Mutating a nanobody against ribosome-binding factor A

The target is ribosome-binding factor A from Buchnera aphidicola subsp. Baizongia pistaciae.

Target sequence: MQKLNRSFKISNEIKKKISWIICYQLCDPRLFNILISVSSVNLSRDFSYAKIYVSILNNKNISFKEILTILQNSSKHIRYLLAKGIFLRIIPTLHFCHDSSYVNGTKITNLINNVLYNK

Starting nanobody, numbered sequentially along the chain: QVQLQESGGGLVQAGGSLRLSCTYSGQTFSRYDGGWFRQAPGKERETVATIDSDGSDIQYADAVKGRFTISRDNAKDTVYLEMNSLKPEDTAVYYCASQDPDSSYYDEINWGQGTQVTVSS

Predicted structure:
């Protein structure tokens, strides 16, 4: 049984694809110049449902709650784009959540390094 | 629920050895699958080794097979990674991870904070 390894690989692939979609394909003007990072993905046991944990580094005049609402309202479109770019039997329904560990600053250095183009 | 703490990282010469430990706290550790993962600078996190809850199913990445040994001590709520014949390419932050194989709703992976391993030539 390779559940942990399989869960990691599927979650990581979904994480990469969702990050790409939010950054380059969603094109929502309310999110323009907002730095959104997908920190982790948790799948339901049957893979029908995924929690997408996000962190926001530079929310200009918009709250993280509003950003989550925009992402959640776009979730069907994001799921559609995900289905085009990933080979899975089941494409999960998406639920966007705030990553509170980044709010507490324990992982903010990793997000900054991932965003800084020279690192 | 489950909190993970890695220890044992550090700087070592090529060909050397290190032993990483991951101590679990919270609910009963013996239910959980465990694993070690690593992330080198500028690279994606990758699987190193996994071990199921009773220790009977152990798997290694090809790059570490024969050099690394994963083990667990459920009485101490601890998973170990014994790393031998270390190479500079093993340099990475090593993360401990756990998962409840019988979780009812989410296959949530719990991650430690990571411990740096640096192998100098």
């Amino acid at each position: 049984m390779q559940k942990l390894n399989r869960s990691f690989k599927i979650s990581n692939e979904i994480k990469k694809k969702i990050s790409w979609i939010i950054c380059y394909q969603l094109c929502d003007p309310r999110l323009f110049n907002i730095l959104i990072s997908v920190s982790s993905v948790n799948l339901s046991r049957d893979f029908s449902y995924a929690k997408i944990y996000v962190s926001i580094l530079n929310n200009k005049n918009i709250s993280f709650k509003e950003i989550l609402t925009i992402l959640q309202n776009s979730s069907k479109h994001i799921r559609y784009l995900l289905a085009k770019g990933i080979f899975l039997r089941i494409i999960p329904t998406l639920h966007f959540c705030h990553d509170s560990s980044y709010v507490n600053g324990t992982k903010i250095t990793n997000l900054i390094n991932n965003v800084l183009y020279n690192k | 629920q489950v909190q993970l703490q890695e220890s044992g990282g550090g700087l070592v010469q090529a060909g050397g050895s290190l032993r990483l430990s991951c101590t679990y706290s919270g609910q009963t550790f013996s239910r959980y699958d465990g694993g070690w993962f690593r992330q080198a600078p500028g690279k994606e996190r990758e699987t190193v080794a996994t071990i199921d809850s009773d220790g009977s199913d152990i798997q290694y990445a090809d790059a570490v097979k024969g050099r690394f040994t994963i083990s667990r001590d459920n009485a101490k709520d601890t998973v170990y990674l014994e790393m031998n014949s270390l190479k500079p390419e093993d340099t990475a932050v090593y993360y401990c991870a756990s998962q409840d194989p019988d979780s009812s709703y989410y296959d949530e992976i719990n991650w430690g904070q990571g411990t740096q391993v640096t192998v100098s030539s």

Every structure and outcome here is a computer prediction, not a laboratory measurement.

1. The first mutant combines R31D in the nanobody's CDR1 with Q99N and S103D in CDR3. The parent sequence has no reliable pose, so the old residues have no assignable contacts. Computed binding goes down. The mutant's placement is also uncertain, leaving the cause unknown.

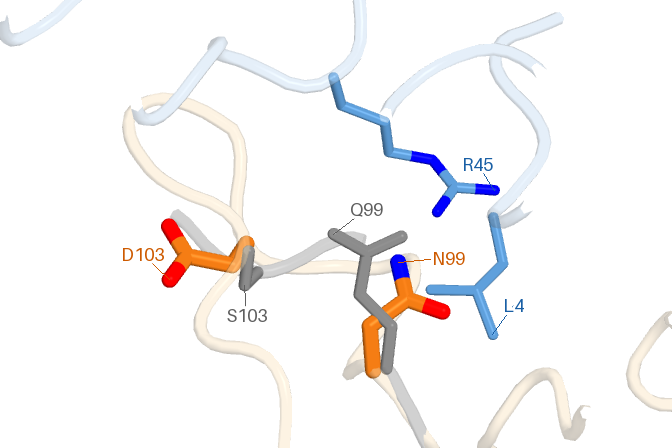
Q99N and S103D near target L4 and R45, with old side chains gray, new ones orange and target residues blue. The close-ups each come from a single predicted structure, whose polar contacts are dashed; the text follows the consensus of the predictions, so the two can differ.

2. I109V shortens a CDR3 side chain of unknown contacts by one carbon. The mutation is predicted to be harmful. No dependable pose emerges to explain why, and isoleucine stays.

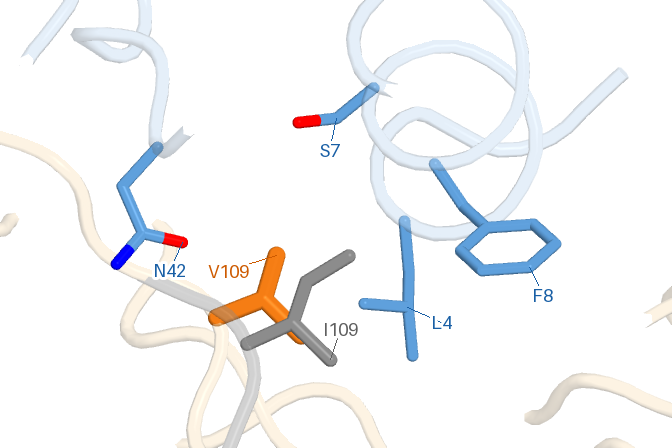
I109V with target L4, S7, F8 and N42.

3. Q99E turns a CDR3 amide with no defined partner into an acid of similar size. Predicted binding is weaker. The added charge alone does not settle the nanobody on the target.

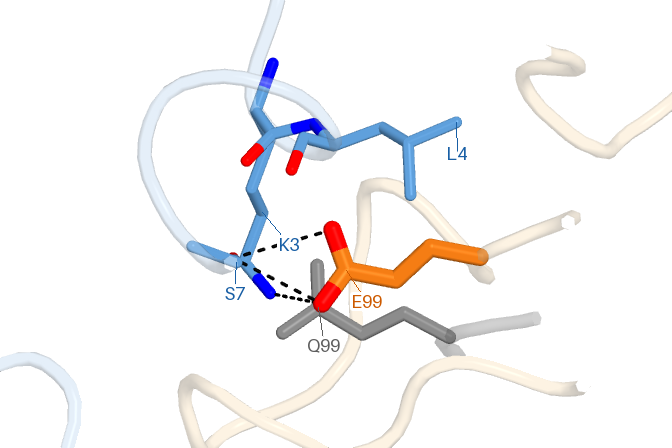
Q99E with target K3, L4 and S7.

4. Y106L replaces a CDR3 aromatic ring, also without known contacts, with a smaller aliphatic group. The modelled interaction gets weaker, and the pose remains too uncertain to interpret.

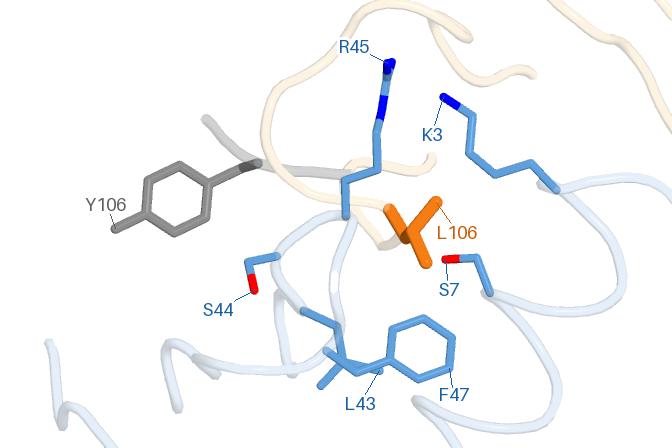
Y106L near target L43, S44, R45 and F47.

5. D57V in CDR2 joins S103Y and D107H in CDR3, removing two negative charges whose partners are unknown. The combination is predicted to destabilize the complex, again with no trustworthy geometry.

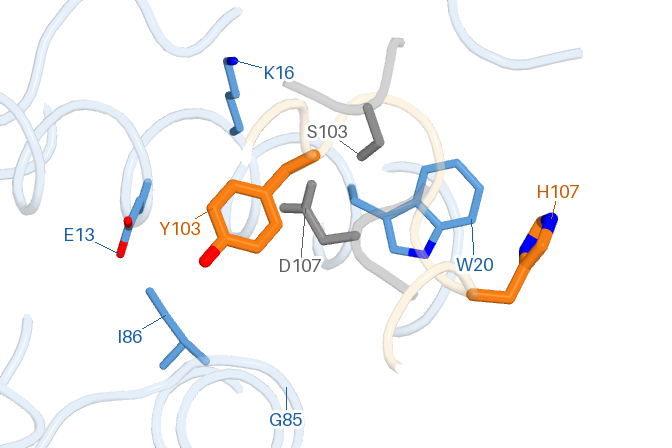
S103Y and D107H near target E13, K16 and W20.

6. D102W, E108L and I109Y trade two acids and an isoleucine, none reliably placed, for large, mostly hydrophobic side chains. Computed binding goes down. The greasier CDR3 finds no clear site, and the starting nanobody remains the parent sequence.

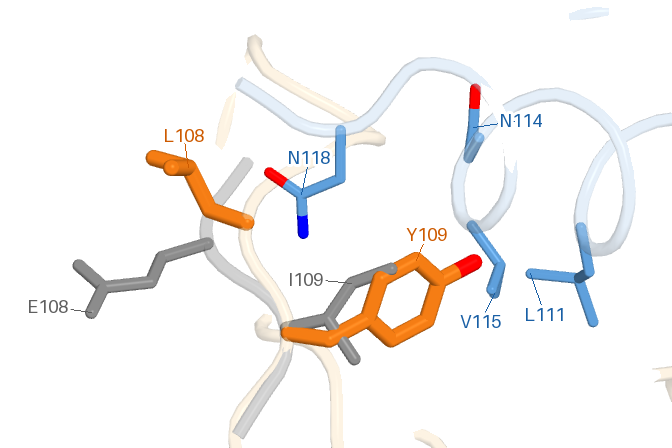
I109Y and E108L with target L111, N114, V115 and N118.

7. I51L in CDR2 accompanies Q99E and D107V in CDR3, at positions with no established contacts. Predicted binding is far stronger, and this mutant becomes the parent sequence. In the now defined pose, the L51 backbone hydrogen-bonds to target Q2. E99 hydrogen-bonds to target S7 and forms a salt bridge with target R45, while V107 rests against that arginine and pairs its backbone with target L43. Valine favors extended backbones, which may suit pairing with a target strand. Since Q99E alone is harmful, the gain seems to need at least one of its companions.

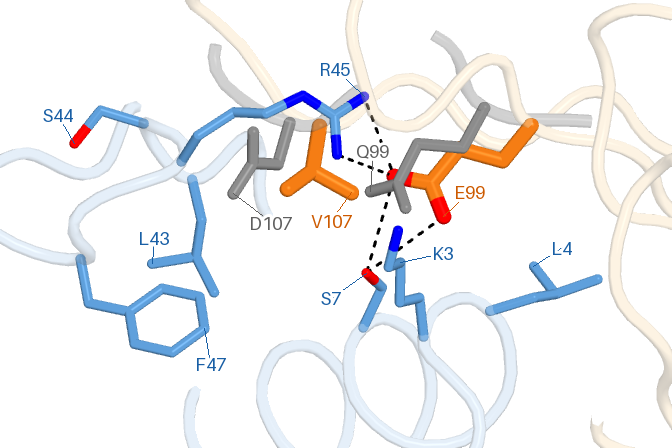
D107V and Q99E near target S7, L43 and R45.

8. P101S replaces a CDR3 proline that lies against target K3 and makes a backbone hydrogen bond to target R45. Computed binding goes up, and the mutation is carried forward. The serine backbone bonds to target K3, and binder Y105 gains packing against target Y49. Releasing proline's ring constraint may let the loop fit better.

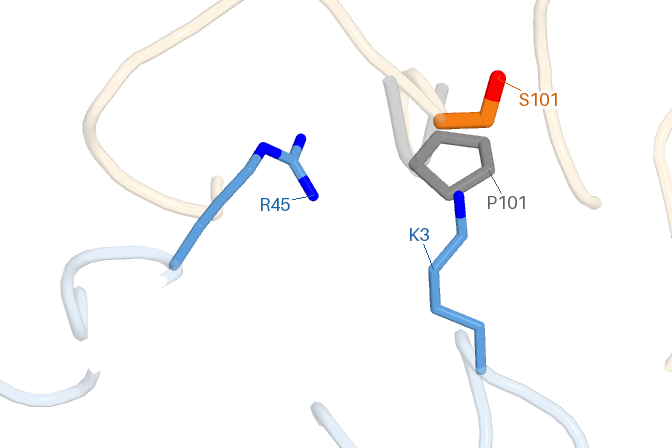
P101S with target K3 and R45.

9. G35A adds a methyl group to a CDR1 glycine that grazes target L4. This is predicted to be very harmful, and glycine stays. The reliable pose disappears, perhaps because the position lacks room for a side chain or needs glycine's backbone freedom.

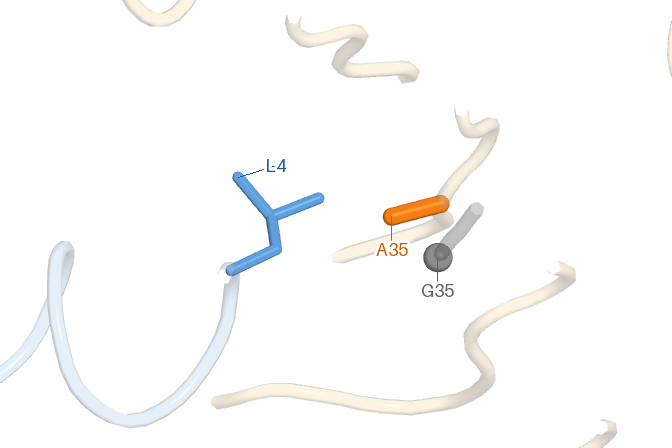
G35A with target L4.

10. D102L alters a CDR3 aspartate in only light contact with target K3 and R45. The modelled interaction gets weaker. Leucine finds no lasting partner, a backbone bond to target R45 passes from binder S104 to S103, and binder Y105 leaves target Y49. The aspartate, which is retained, may matter by shaping the loop.

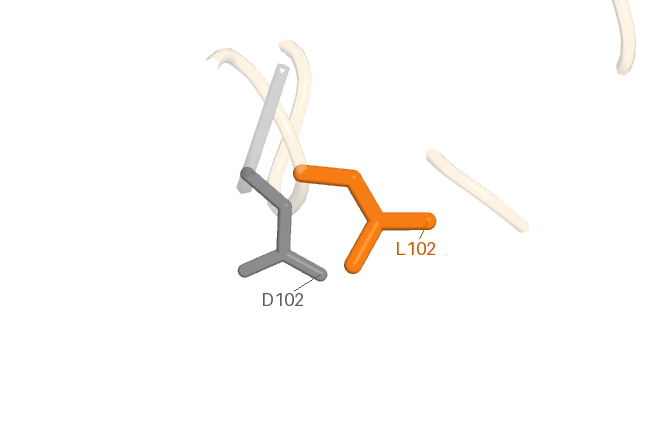
D102L, with no target residue near enough to draw.

11. S104V changes a CDR3 serine whose backbone hydrogen-bonds to target R45. Predicted binding is much weaker, so the parent sequence stands. Valine only brushes the arginine, binder S103 takes over the bond, and binder Y105 loses its packing against target S44 and Y49. With these neighbors, the branched side chain may push the loop into a less favorable shape.

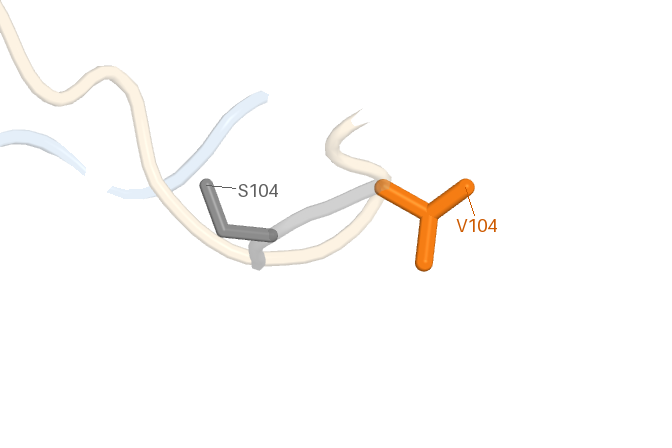
S104V, with no target residue within drawing distance.

12. S101P and V107D restore two starting residues, alongside Y105I. In the parent sequence, S101 bonds to target K3 and V107 engages target L43 and R45. Y105 lies against target S44 and Y49 and pairs its backbone with target R45. Computed binding goes down sharply, and no reliable pose survives. Proline at 101 allows a pose in mutant 7, so suspicion falls more on the other two mutations, though neither is isolated.

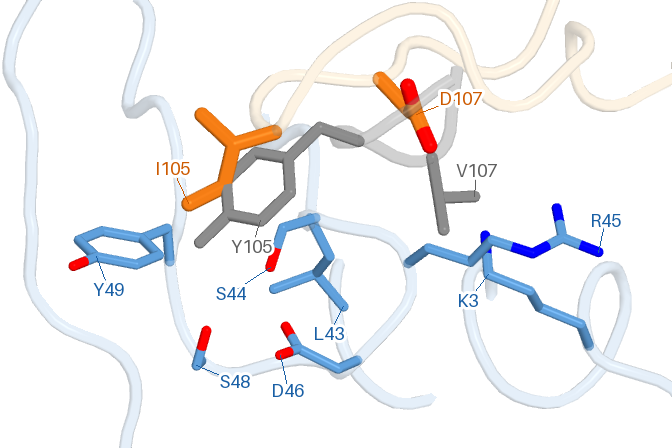
V107D and Y105I near target L43, S44, R45 and Y49.

13. G34W, L51Y and Y106W enlarge one residue in each CDR. G34 and L51 only skim target L4 and Q2, respectively, while Y106 covers target N42, S44, Y49 and K51. The set is predicted to destabilize the complex greatly. W106 keeps those partners and adds target L43, but W34 and Y51 remain marginal. Binder D33 and D52 lose their hydrogen bonds to target Q2, and binder T50 leaves target L4. The added bulk probably disturbs the grip on the target's N-terminus.

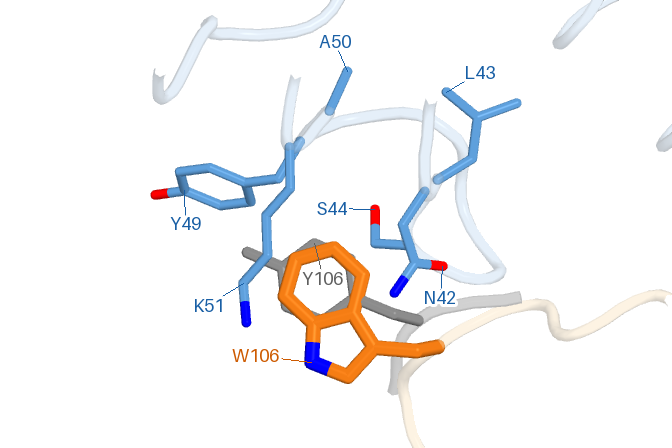
Y106W near target N42, L43, S44, Y49 and K51.

14. G34Q, S101F and S104L replace a glycine at the edge of target L4 and two serines whose backbones bond to target K3 and R45. The modelled interaction gets far weaker. The nanobody can no longer be placed reliably; crowding is plausible, but no single mutation can be blamed.

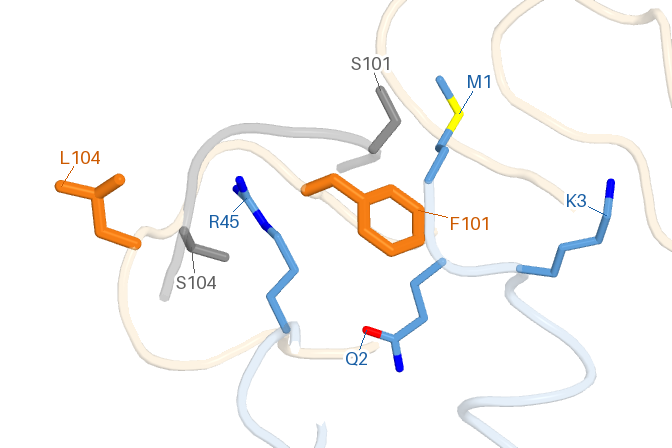
S101F and S104L with target M1, Q2, K3 and R45.

15. D33E, T50I and L51V all lie around target Q2. D33 and T50 hydrogen-bond to it, L51 grazes it, and T50 also packs against target Q2, L4 and N5. Predicted binding is much weaker. E33 bonds to the backbone of target K3 and L4 instead, I50 keeps the packing but lacks a hydroxyl, and V51 stays peripheral. Binder D52 and Q59 also lose their bonds to target Q2, although D57 gains one. The new contacts apparently cannot replace the original polar network.

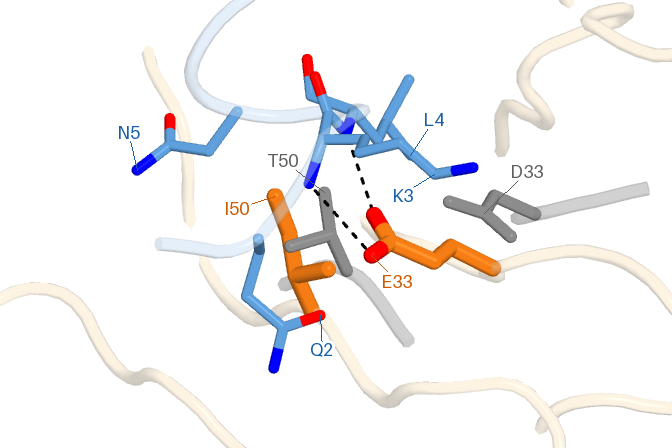
T50I and D33E with target Q2, K3, L4 and N5.

16. D52R, S98R and Y105N change a hydrogen-bond partner of target Q2, a serine just reaching target L4, and the ring on target S44 and Y49. Together they are predicted to be very harmful. Both arginines make only faint contact, and N105 keeps the backbone bond to target R45 without the packing. Binder T50 and Q59 lose bonds to target Q2 and N5, respectively. Extra positive charge may be unwelcome near target K3.

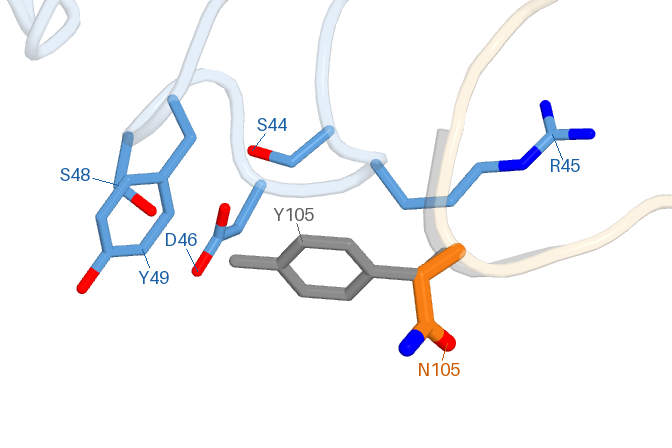
Y105N near target S44, R45 and Y49.

17. Q59L, Y105V and Y106G remove a CDR2 amide that touches target M1 and bonds to target Q2 and N5, plus both rings covering target N42, S44, Y49 and K51. Computed binding goes down, leaving mutant 8 as the parent sequence. The pose shifts: L59 rests on target Q2 and N5, V105 makes little contact, and the G106 backbone bonds to target K3. Binder D33 and D52 lose their bonds to target Q2, so both polar and packing losses may contribute.

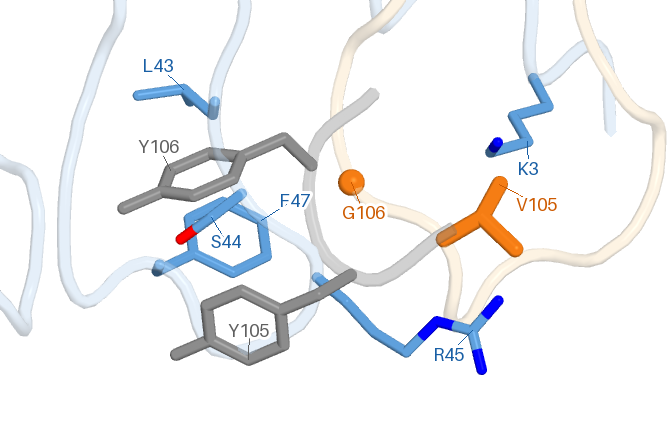
Y106G and Y105V near target K3, L43, S44 and R45.

18. S104V, Y106L and E108I all fall in CDR3. S104 makes a backbone bond to target R45, Y106 covers target N42, S44, Y49 and K51, and E108 just reaches target N42. The combination is predicted to stabilize the complex and becomes the parent sequence. V104 pairs backbones with target R45, L106 packs against target N42, Y49 and K51, and I108 stays marginal. Binder Y105 gives up its packing and backbone bond, but target K3 gains salt bridges from binder D33 and D52 and a hydrogen bond from S101. A rearranged loop may help enclose that lysine. S104V and Y106L are each harmful alone, the latter in the starting nanobody, so their effects appear to depend on context; E108I is never isolated.

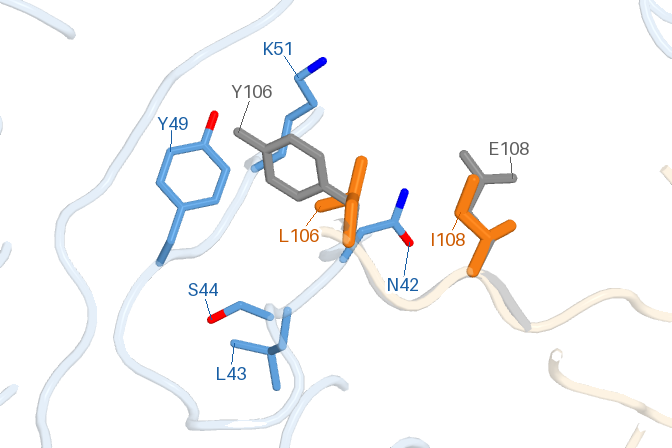
Y106L and E108I near target N42, S44, Y49 and K51.

19. D33Q neutralizes and lengthens the CDR1 residue that hydrogen-bonds to target Q2 and forms a salt bridge with target K3. Predicted binding is far weaker, and aspartate stays. The reliable pose is lost, suggesting that a short acid suits this position, which also fits the result of the D33E combination.

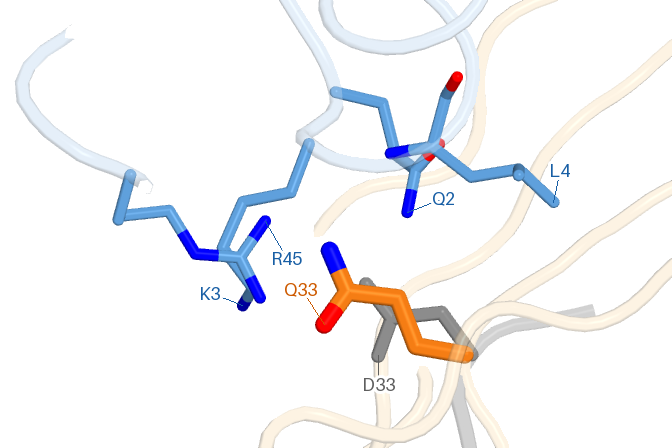
D33Q with target Q2, K3, L4 and R45.

The best design is mutant 18, with far stronger predicted binding than the start. It carries I51L, Q99E, P101S, S104V, Y106L, D107V and E108I.

Final sequence: QVQLQESGGGLVQAGGSLRLSCTYSGQTFSRYDGGWFRQAPGKERETVATLDSDGSDIQYADAVKGRFTISRDNAKDTVYLEMNSLKPEDTAVYYCASEDSDSVYLVIINWGQGTQVTVSS

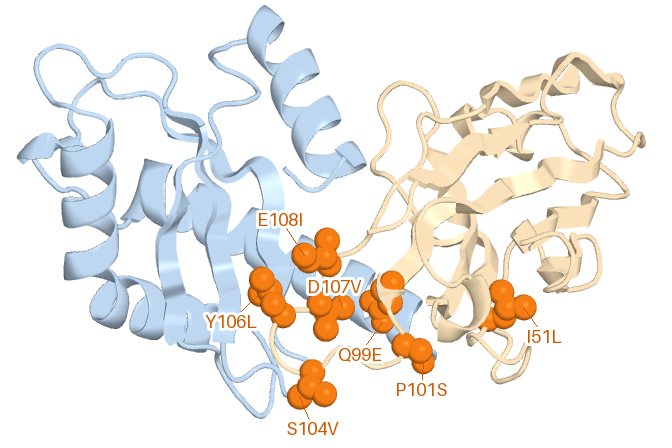
The final complex, with the target pale blue, the nanobody pale orange and side chains that differ from the start as orange spheres.

The predictions favor a polar cradle for the target's N-terminus. Short acids at binder 33 and 52 engage target Q2 and K3, with serine at 101 also bonding to the lysine. Binder T47, T50 and Q59 supply hydrogen bonds around target Q2 and N5. Beside this, hydrophobic binder F37, I109 and W111 cover the helical patch formed by target L4 and F8, and binder E44 pairs with target K16.

In CDR3, the predictions favor glutamate at 99 for target S7 and R45, valines at 104 and 107 whose backbones pair with target R45 and L43, and leucine at 106 against target N42, Y49 and K51. These are best treated as a set, since several are predicted to be harmful singly. The predictions argue against enlarging binder G35, neutralizing D33 or putting leucine at 102. Less certainly, because the mutations come in groups, they also disfavor bulk at 34, arginines at 52 and 98, and extra packing gained at the cost of the hydrogen bonds to target Q2.